Interviewer: The target is the ATP-dependent dethiobiotin synthetase BioD from Geovibrionaceae.

Its sequence is: MKKIYITGTDTEVGKTYFSGLLCRHLVQSGKKVCYIKPVQTGYPADDDAKTVQEMSGADCRVLYTAEPPVAPYIAFEQFPFEETVETINSVSGYDWLIVEGAGGIMVPLDDDYMNYHLAKECGLSCIVVVPSRLGCVNHALLNKHFLEAEGINFEGFAVNNHYVTTKFDNFNISMLNDLTAHSVRYVFSKDFEYIND

The starting minibinder is: SKELDAIAKGQKEEFDALRNDKTLTKDQKLFQLQLITNKYSVKILNAFKKLGGEAPEEVFKAMDEMVEEAHKLQDEIKS

Predicted starting complex, target first:
Amino acid sequence: MKKIYITGTDTEVGKTYFSGLLCRHLVQSGKKVCYIKPVQTGYPADDDAKTVQEMSGADCRVLYTAEPPVAPYIAFEQFPFEETVETINSVSGYDWLIVEGAGGIMVPLDDDYMNYHLAKECGLSCIVVVPSRLGCVNHALLNKHFLEAEGINFEGFAVNNHYVTTKFDNFNISMLNDLTAHSVRYVFSKDFEYIND
Amino acid sequence: SKELDAIAKGQKEEFDALRNDKTLTKDQKLFQLQLITNKYSVKILNAFKKLGGEAPEEVFKAMDEMVEEAHKLQDEIKS
Repeated sequence: MKKIYITGTDTEVGKTYFSGLLCRHLVQSGKKVCYIKPVQTGYPADDDAKTVQEMSGADCRVLYTAEPPVAPYIAFEQFPFEETVETINSVSGYDWLIVEGAGGIMVPLDDDYMNYHLAKECGLSCIVVVPSRLGCVNHALLNKHFLEAEGINFEGFAVNNHYVTTKFDNFNISMLNDLTAHSVRYVFSKDFEYIND
Repeated sequence: SKELDAIAKGQKEEFDALRNDKTLTKDQKLFQLQLITNKYSVKILNAFKKLGGEAPEEVFKAMDEMVEEAHKLQDEIKS
């Protein structure tokens, strides 16, 4: 079973939309896909698992919810980390497991755990969603280096072209590839513009 | 860390020089802003490697602050 963790360089970089596109692509290719959102805040007004299910038809789940539209470490005094890891590690009978984090890799879940600890303890390979805008190369390089330093598998970048604001933003993909030995695996806006599985 | 503070100071100095450059067009300033921002991202990454991966939260915070300053200057140039 291929095990992927979807993270991003920031909040609101298009992780959920990318997860929907990826899950749809895999389902349309005849793959059995499970999607897990470990924690959803702002629920039920925000429901990323529902969005991904509607886009893709994948088997989508949310594990823990909080109604306030705040970061997880504000909503949870003690996040059920061990139970979450056990639930994710118990998933079987699928070709792909897609787990989407809440915010970026360095976002705390509680005082003890961050999003990257989920990826590490569950043995998930990370896709980093990168908005194609000023500073995205900075955040992308730092995220890749951090994952590698922590012994977490880096799967590649997914570049979101929805955020292009100047003509110079179009160079971000080529620069990122030049700096990372061609680590851009996906480019998307409303649909995939490039896929290198 | 003193190295991260020096890198942030260096970026601020180049941003101030860019802001005050009367010889560049808006597009030329936006291009130079991209180049300066990318240069300082490489400096932050190299500093993180020198720290042996220690204090990752401090490094991420420094990067976020430096990118936020870049966005402020971008908005200023575009206006």

Designer: All structures and changes in binding here are computational predictions, with no measurement to confirm them.

Interviewer: The first mutant combines F31Y in the binder's second helix with F60L in its third. What happens?

Designer: The modelled interaction gets weaker. In the starting design, binder F31 rests against target F168, while binder F60 sits among target I105, M106, L142, N143 and F146. The mutant has no reliable predicted pose, so its contacts are unknown. Leucine may fill that largely hydrophobic patch less fully than phenylalanine, or tyrosine's hydroxyl may be awkward at position 31, but the two effects can't be separated. The starting design remains the parent sequence.

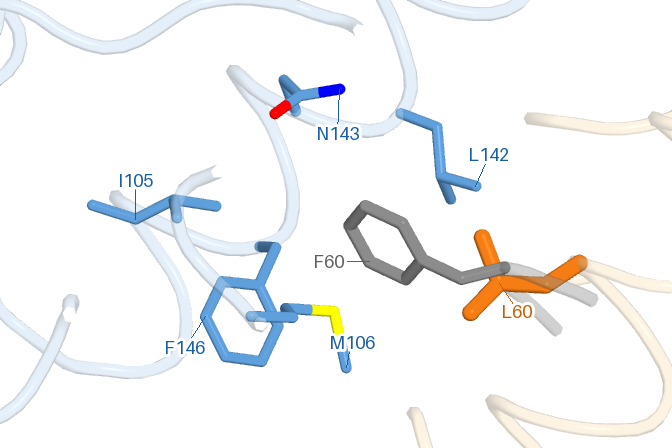
The F60L site is shown with target I105, M106, L142, N143 and F146, with the old side chain in gray, the new one in orange and target residues in blue. Dashes in these pictures mark polar contacts in a single prediction; the text follows the consensus of the predictions, so the two can differ.

Interviewer: What about D27L, early in the binder's second helix?

Designer: This weakens the modelled interaction and is set aside. Binder D27 forms a salt bridge with target K167 and also lies against target F168. Leucine could in principle suit the aromatic ring, but it has no charge to pair with the lysine. Losing that pairing is a plausible cause, though the mutant can't be placed on the target with confidence.

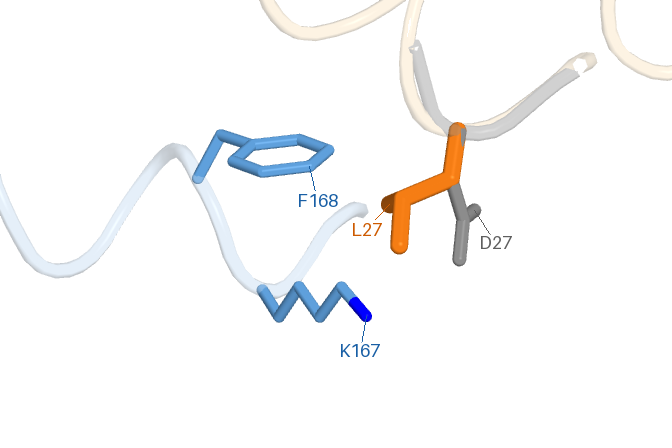
D27L is overlaid on the parent's pose beside target K167 and F168.

Interviewer: And D27I, at the same position?

Designer: Again the modelled interaction is weaker, with no dependable pose, and the parent sequence keeps D27. Isoleucine branches closer to the backbone than leucine, yet both fall short. That suggests the trouble is what they share, a hydrocarbon side chain where a carboxylate would meet target K167.

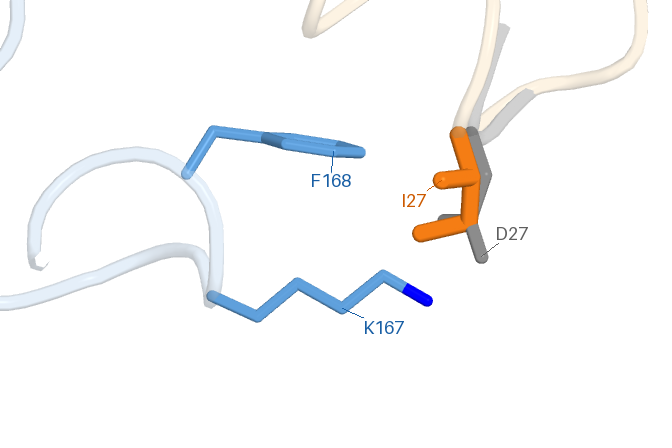
D27I is overlaid on the parent's pose next to target K167 and F168.

Interviewer: How does M63A, in the binder's third helix, fare?

Designer: The modelled interaction gets much stronger, and this mutant becomes the parent sequence. Binder M63 presses against target N138, H139 and L142, whereas alanine only grazes them.

Contacts shift elsewhere too. Binder S41 now touches target V137, and its hydrogen bond to target N138 switches to that residue's backbone. Binder V42 gains contact with target L179. Meanwhile, binder T37 loses its backbone hydrogen bond to target N138, and binder E57 eases away from target M114. My inference is that methionine is too bulky here, and that a small, helix-favoring alanine lets the helices settle better against the target.

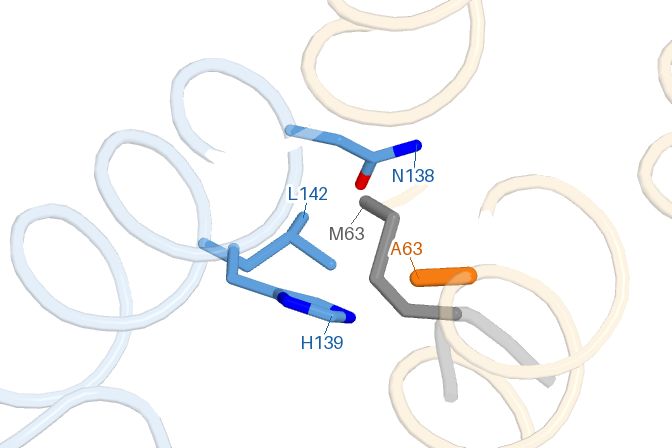
M63A is shown with target N138, H139 and L142.

Interviewer: What does K2D do in the binder's first helix?

Designer: It leaves the modelled interaction about the same. Neither lysine nor aspartate makes a lasting contact with the target from here, which probably explains why even a charge reversal matters so little. K2 stays.

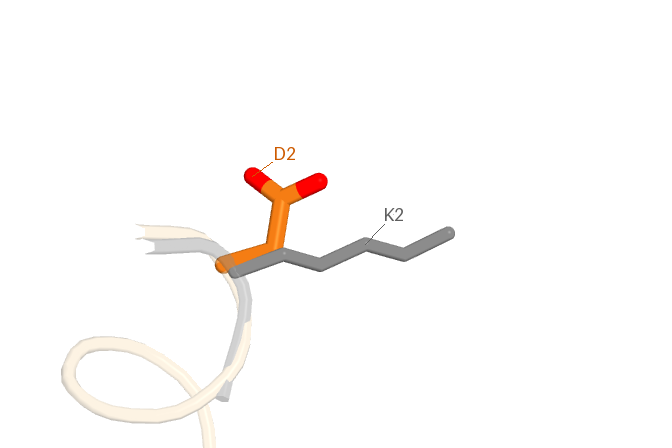
K2D is shown with no target residue near enough to draw.

Interviewer: Back in the binder's second helix, what comes of L30M?

Designer: There is no clear change in the modelled interaction. Binder L30 leans on target F168, and methionine keeps that contact while also reaching target T166. Both are hydrophobic partners for an aromatic ring, and the added contact brings no evident benefit. The parent sequence retains L30.

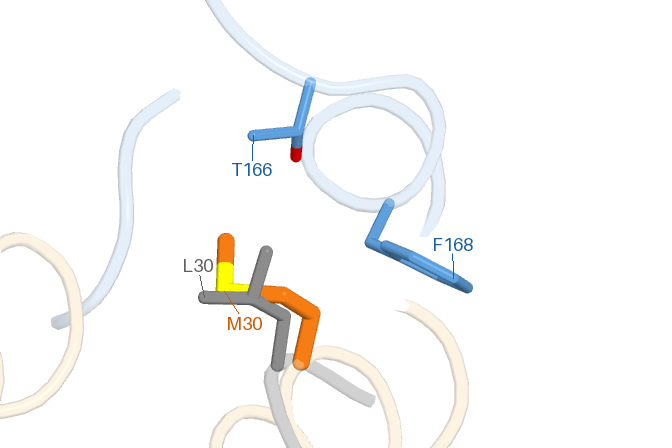
L30M is shown beside target T166 and F168.

Interviewer: And E57W, in the binder's third helix?

Designer: The modelled interaction holds about level, so the mutation isn't kept. Binder E57 only brushes target M114, while tryptophan lies against both M106 and M114 of the target. Aromatic rings generally pair well with methionine, so the contacts don't explain the lack of a gain.

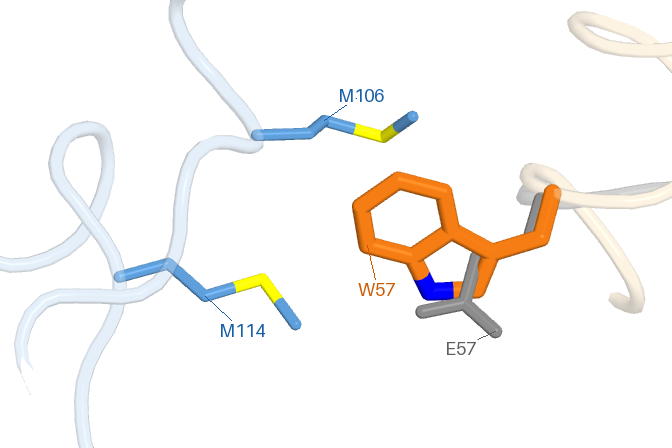
E57W is shown with target M106 and M114.

Interviewer: Further along that helix, what is the effect of H71F?

Designer: It makes the modelled interaction weaker. Binder H71 both rests on target L134 and hydrogen bonds to its backbone. Phenylalanine still touches L134 and adds target R133, and binder I44 gains contact with target L142, but the new ring cannot make the hydrogen bond. That bond appears to be worth more than the extra packing, and H71 stays.

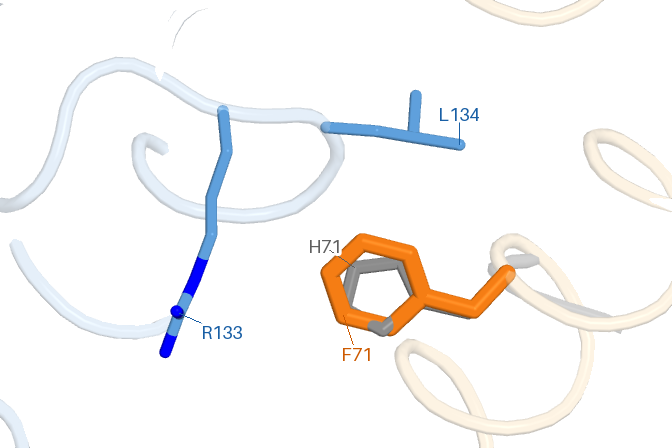
H71F is shown alongside target R133 and L134.

Interviewer: What happens with F31M, in the binder's second helix?

Designer: The modelled interaction is essentially unchanged. In the current parent sequence, F31 touches target F168 and F171, while methionine touches only F168. A flexible hydrophobic side chain seems able to stand in for the ring, although that doesn't tell us how tyrosine alone would behave. F31 is retained.

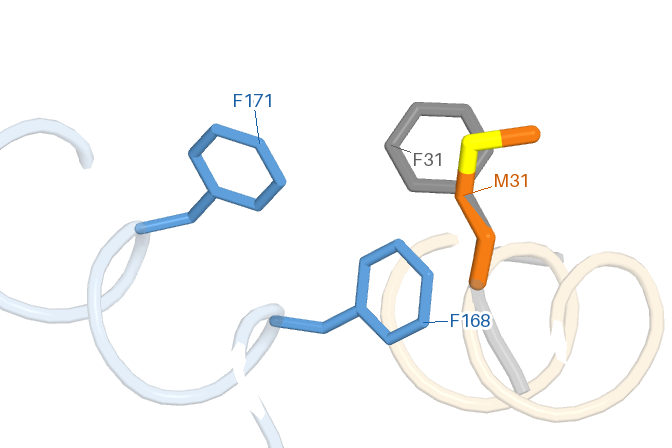
F31M is shown with target F168 and F171.

Interviewer: How about Q74E, late in the binder's third helix?

Designer: The modelled interaction comes out about the same, and Q74 stays. Glutamine and glutamate have similar shapes, and both lie against target L134. Glutamate also brings a negative charge close to target D169, but any repulsion has no clear effect on the outcome.

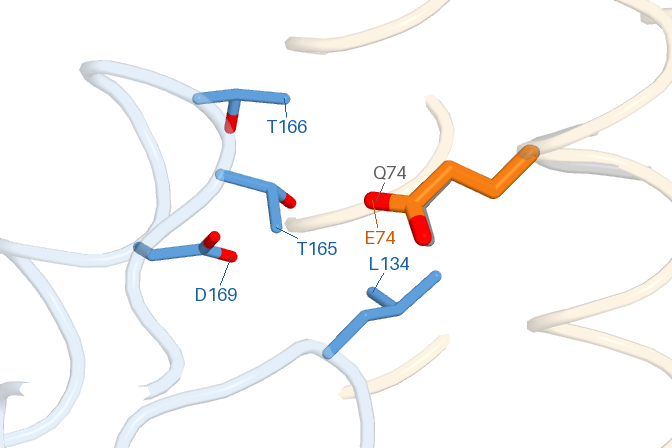
Q74E is shown with target L134, T165, T166 and D169.

Interviewer: What about V59L together with A63Y, both in the binder's third helix?

Designer: The modelled interaction becomes much weaker, and neither mutation is carried forward. In the parent sequence, V59 contacts target L142, and A63 sits lightly against target N138, H139 and L142. The mutant yields no trustworthy pose.

Both mutations add bulk, one helical turn apart, facing the same target leucine, so crowding is a reasonable inference. It would fit alanine's advantage over methionine at position 63, but I can't assign the loss to tyrosine alone.

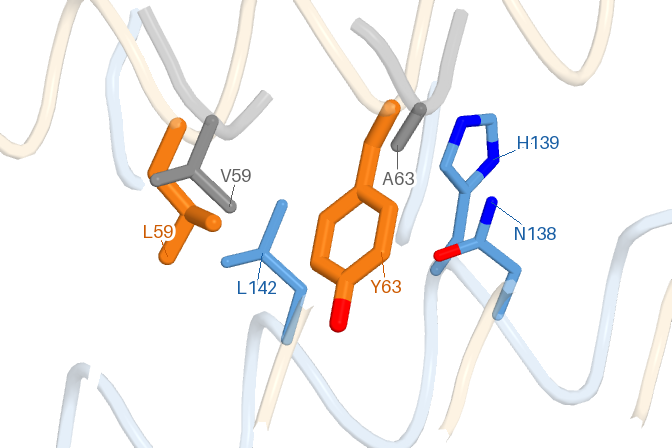
A63Y and V59L are shown with target N138, H139 and L142.

Interviewer: What does G53L do at the start of that helix?

Designer: It strengthens the modelled interaction, and L53 joins A63 in the parent sequence. Glycine has no consistent contact with the target, whereas leucine reaches target F146, A149 and E150. It probably helps by covering the ring, the methyl group and the nonpolar stretch of the glutamate, extending the interface where there is room. Leucine also favors a helix more than glycine does, which may contribute.

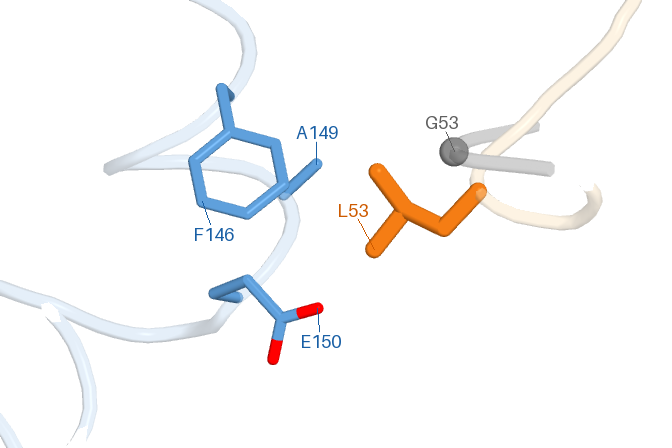
G53L is shown beside target F146, A149 and E150.

Interviewer: How does Q74E fare in this new parent sequence?

Designer: Once more, the modelled interaction hardly moves. Either side chain contacts target L134, and glutamate again sits near the like charge of target D169. The acid seems tolerated in both backgrounds without offering an advantage, so Q74 remains.

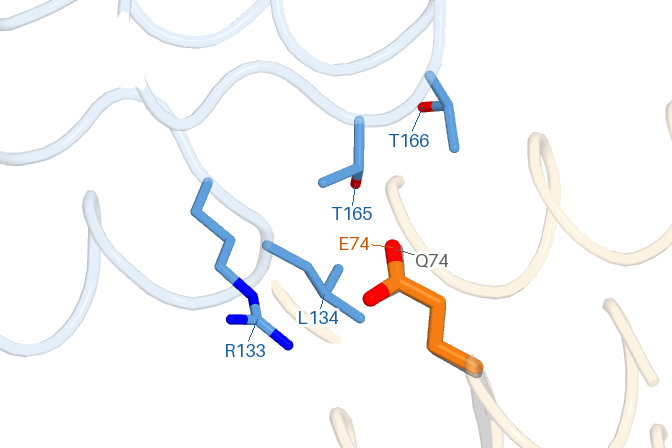
Q74E is shown with target R133, L134, T165 and T166.

Interviewer: And S41A, in the binder's second helix?

Designer: The modelled interaction stays roughly where it is. Binder S41 nestles against target V137 and N138 and hydrogen bonds to the backbone of N138. Alanine keeps the packing and gives up the bond. Unlike the bond from binder H71, this one appears dispensable, perhaps because alanine's preference for helices compensates. The parent sequence keeps S41.

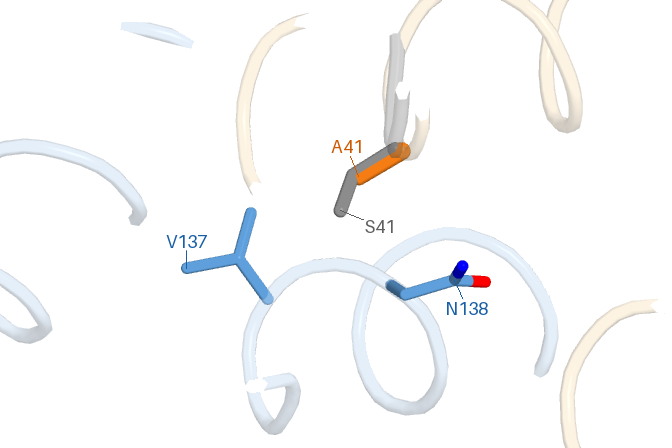
S41A is shown with target V137 and N138.

Interviewer: What comes of pairing I44V in the binder's second helix with P56A in its third?

Designer: The modelled interaction gets stronger, and both mutations enter the parent sequence. Binder I44 only skims target N138 and L142, while the smaller valine settles against L142. At binder position 56, alanine touches target M106 and F146 just as proline does, and neighboring binder E57 loses its contact with target M106.

Valine may fit better, and replacing proline restores a backbone NH and may let the helix adjust. Neither mutation appears alone, so the credit belongs to the pair.

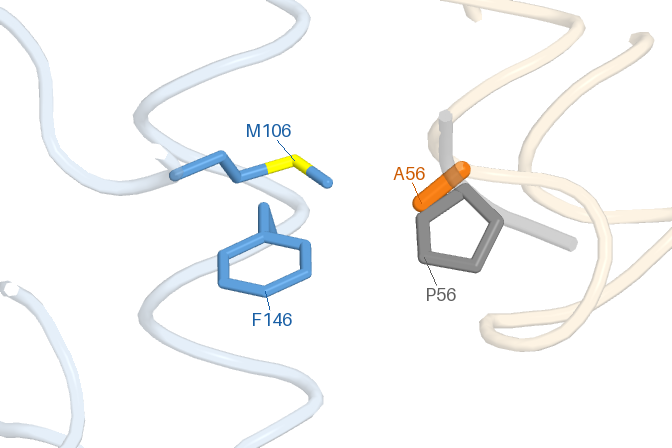
The P56A site is shown with target M106 and F146.

Interviewer: What is the result of Q34F, in the binder's second helix?

Designer: The modelled interaction is about as strong as before. Binder Q34 hydrogen bonds to target N172. Phenylalanine trades that bond for hydrophobic contact with target F168, F171 and M175, while binder S41 loses touch with target V137. The gains and losses may roughly cancel, and Q34 stays.

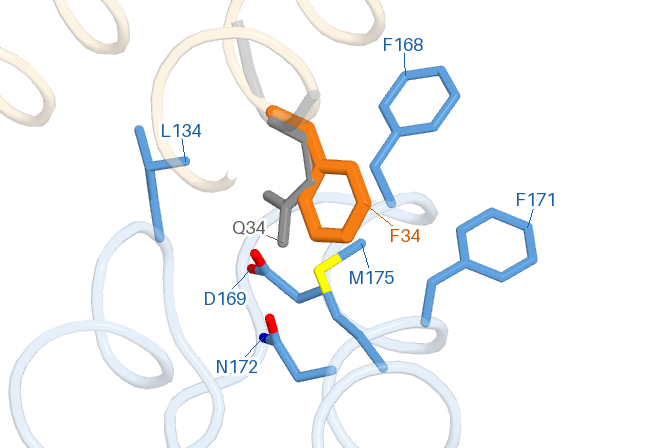
Q34F is shown among target L134, F168, D169, F171, N172 and M175.

Interviewer: And K78L, near the binder's C terminus?

Designer: It makes no appreciable difference to the modelled interaction, so K78 is kept. Lysine and leucine both rest against target T166, which suggests that this contact uses the side chain's carbon atoms and doesn't need the charge.

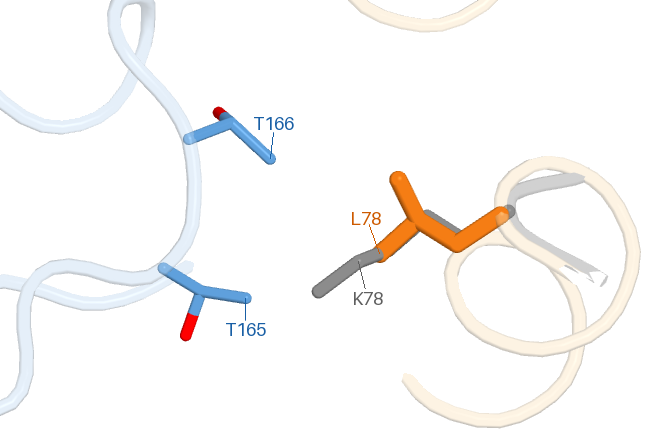
K78L is shown next to target T165 and T166.

Interviewer: Which design comes out best overall?

Designer: The one carrying I44V, G53L, P56A and M63A. Its modelled interaction is much stronger than the starting design's, and its interface is predicted with confidence.

Its sequence is: SKELDAIAKGQKEEFDALRNDKTLTKDQKLFQLQLITNKYSVKVLNAFKKLGLEAAEEVFKAADEMVEEAHKLQDEIKS

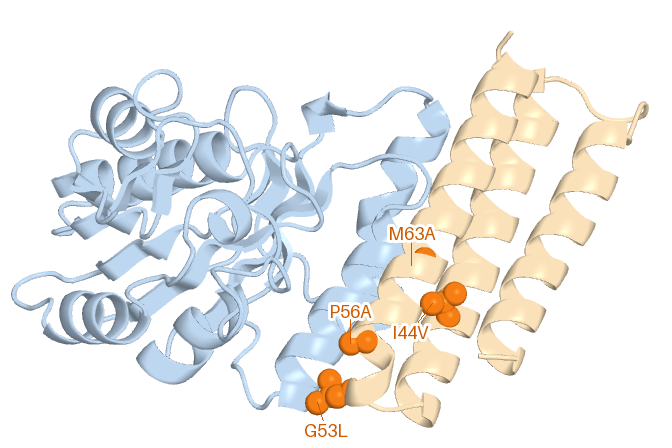
The whole final complex is shown with the target in pale blue, the binder in pale orange and the side chains that differ from the start as orange spheres.

Interviewer: So what does this target want from a binder?

Designer: The predictions favor two helices that cover the hydrophobic surface around target M106, L142 and F146 with side chains of well-matched size. Binder F48, V59 and F60 supply much of that packing, and a leucine at 53 extends it toward target A149. Valine at 44 and alanine at 56 are favored as a pair. Binder position 63, facing target N138, H139 and L142, does best when small.

Among polar contacts, the predictions favor an acid at binder position 27 for target K167, and a histidine at 71 that can hydrogen bond to the backbone of target L134. Binder D64 also bonds to target H139, though no mutant tests its importance. Hydrophobic residues at binder positions 30 and 31 cover target F168, with methionine acceptable at either, and positions 34, 41, 57, 74 and 78 each tolerate the alternative tried.

The predictions argue against adding bulk at binder positions 59 and 63 together, combining F31Y with F60L, or replacing binder D27 or H71 with a purely hydrophobic side chain.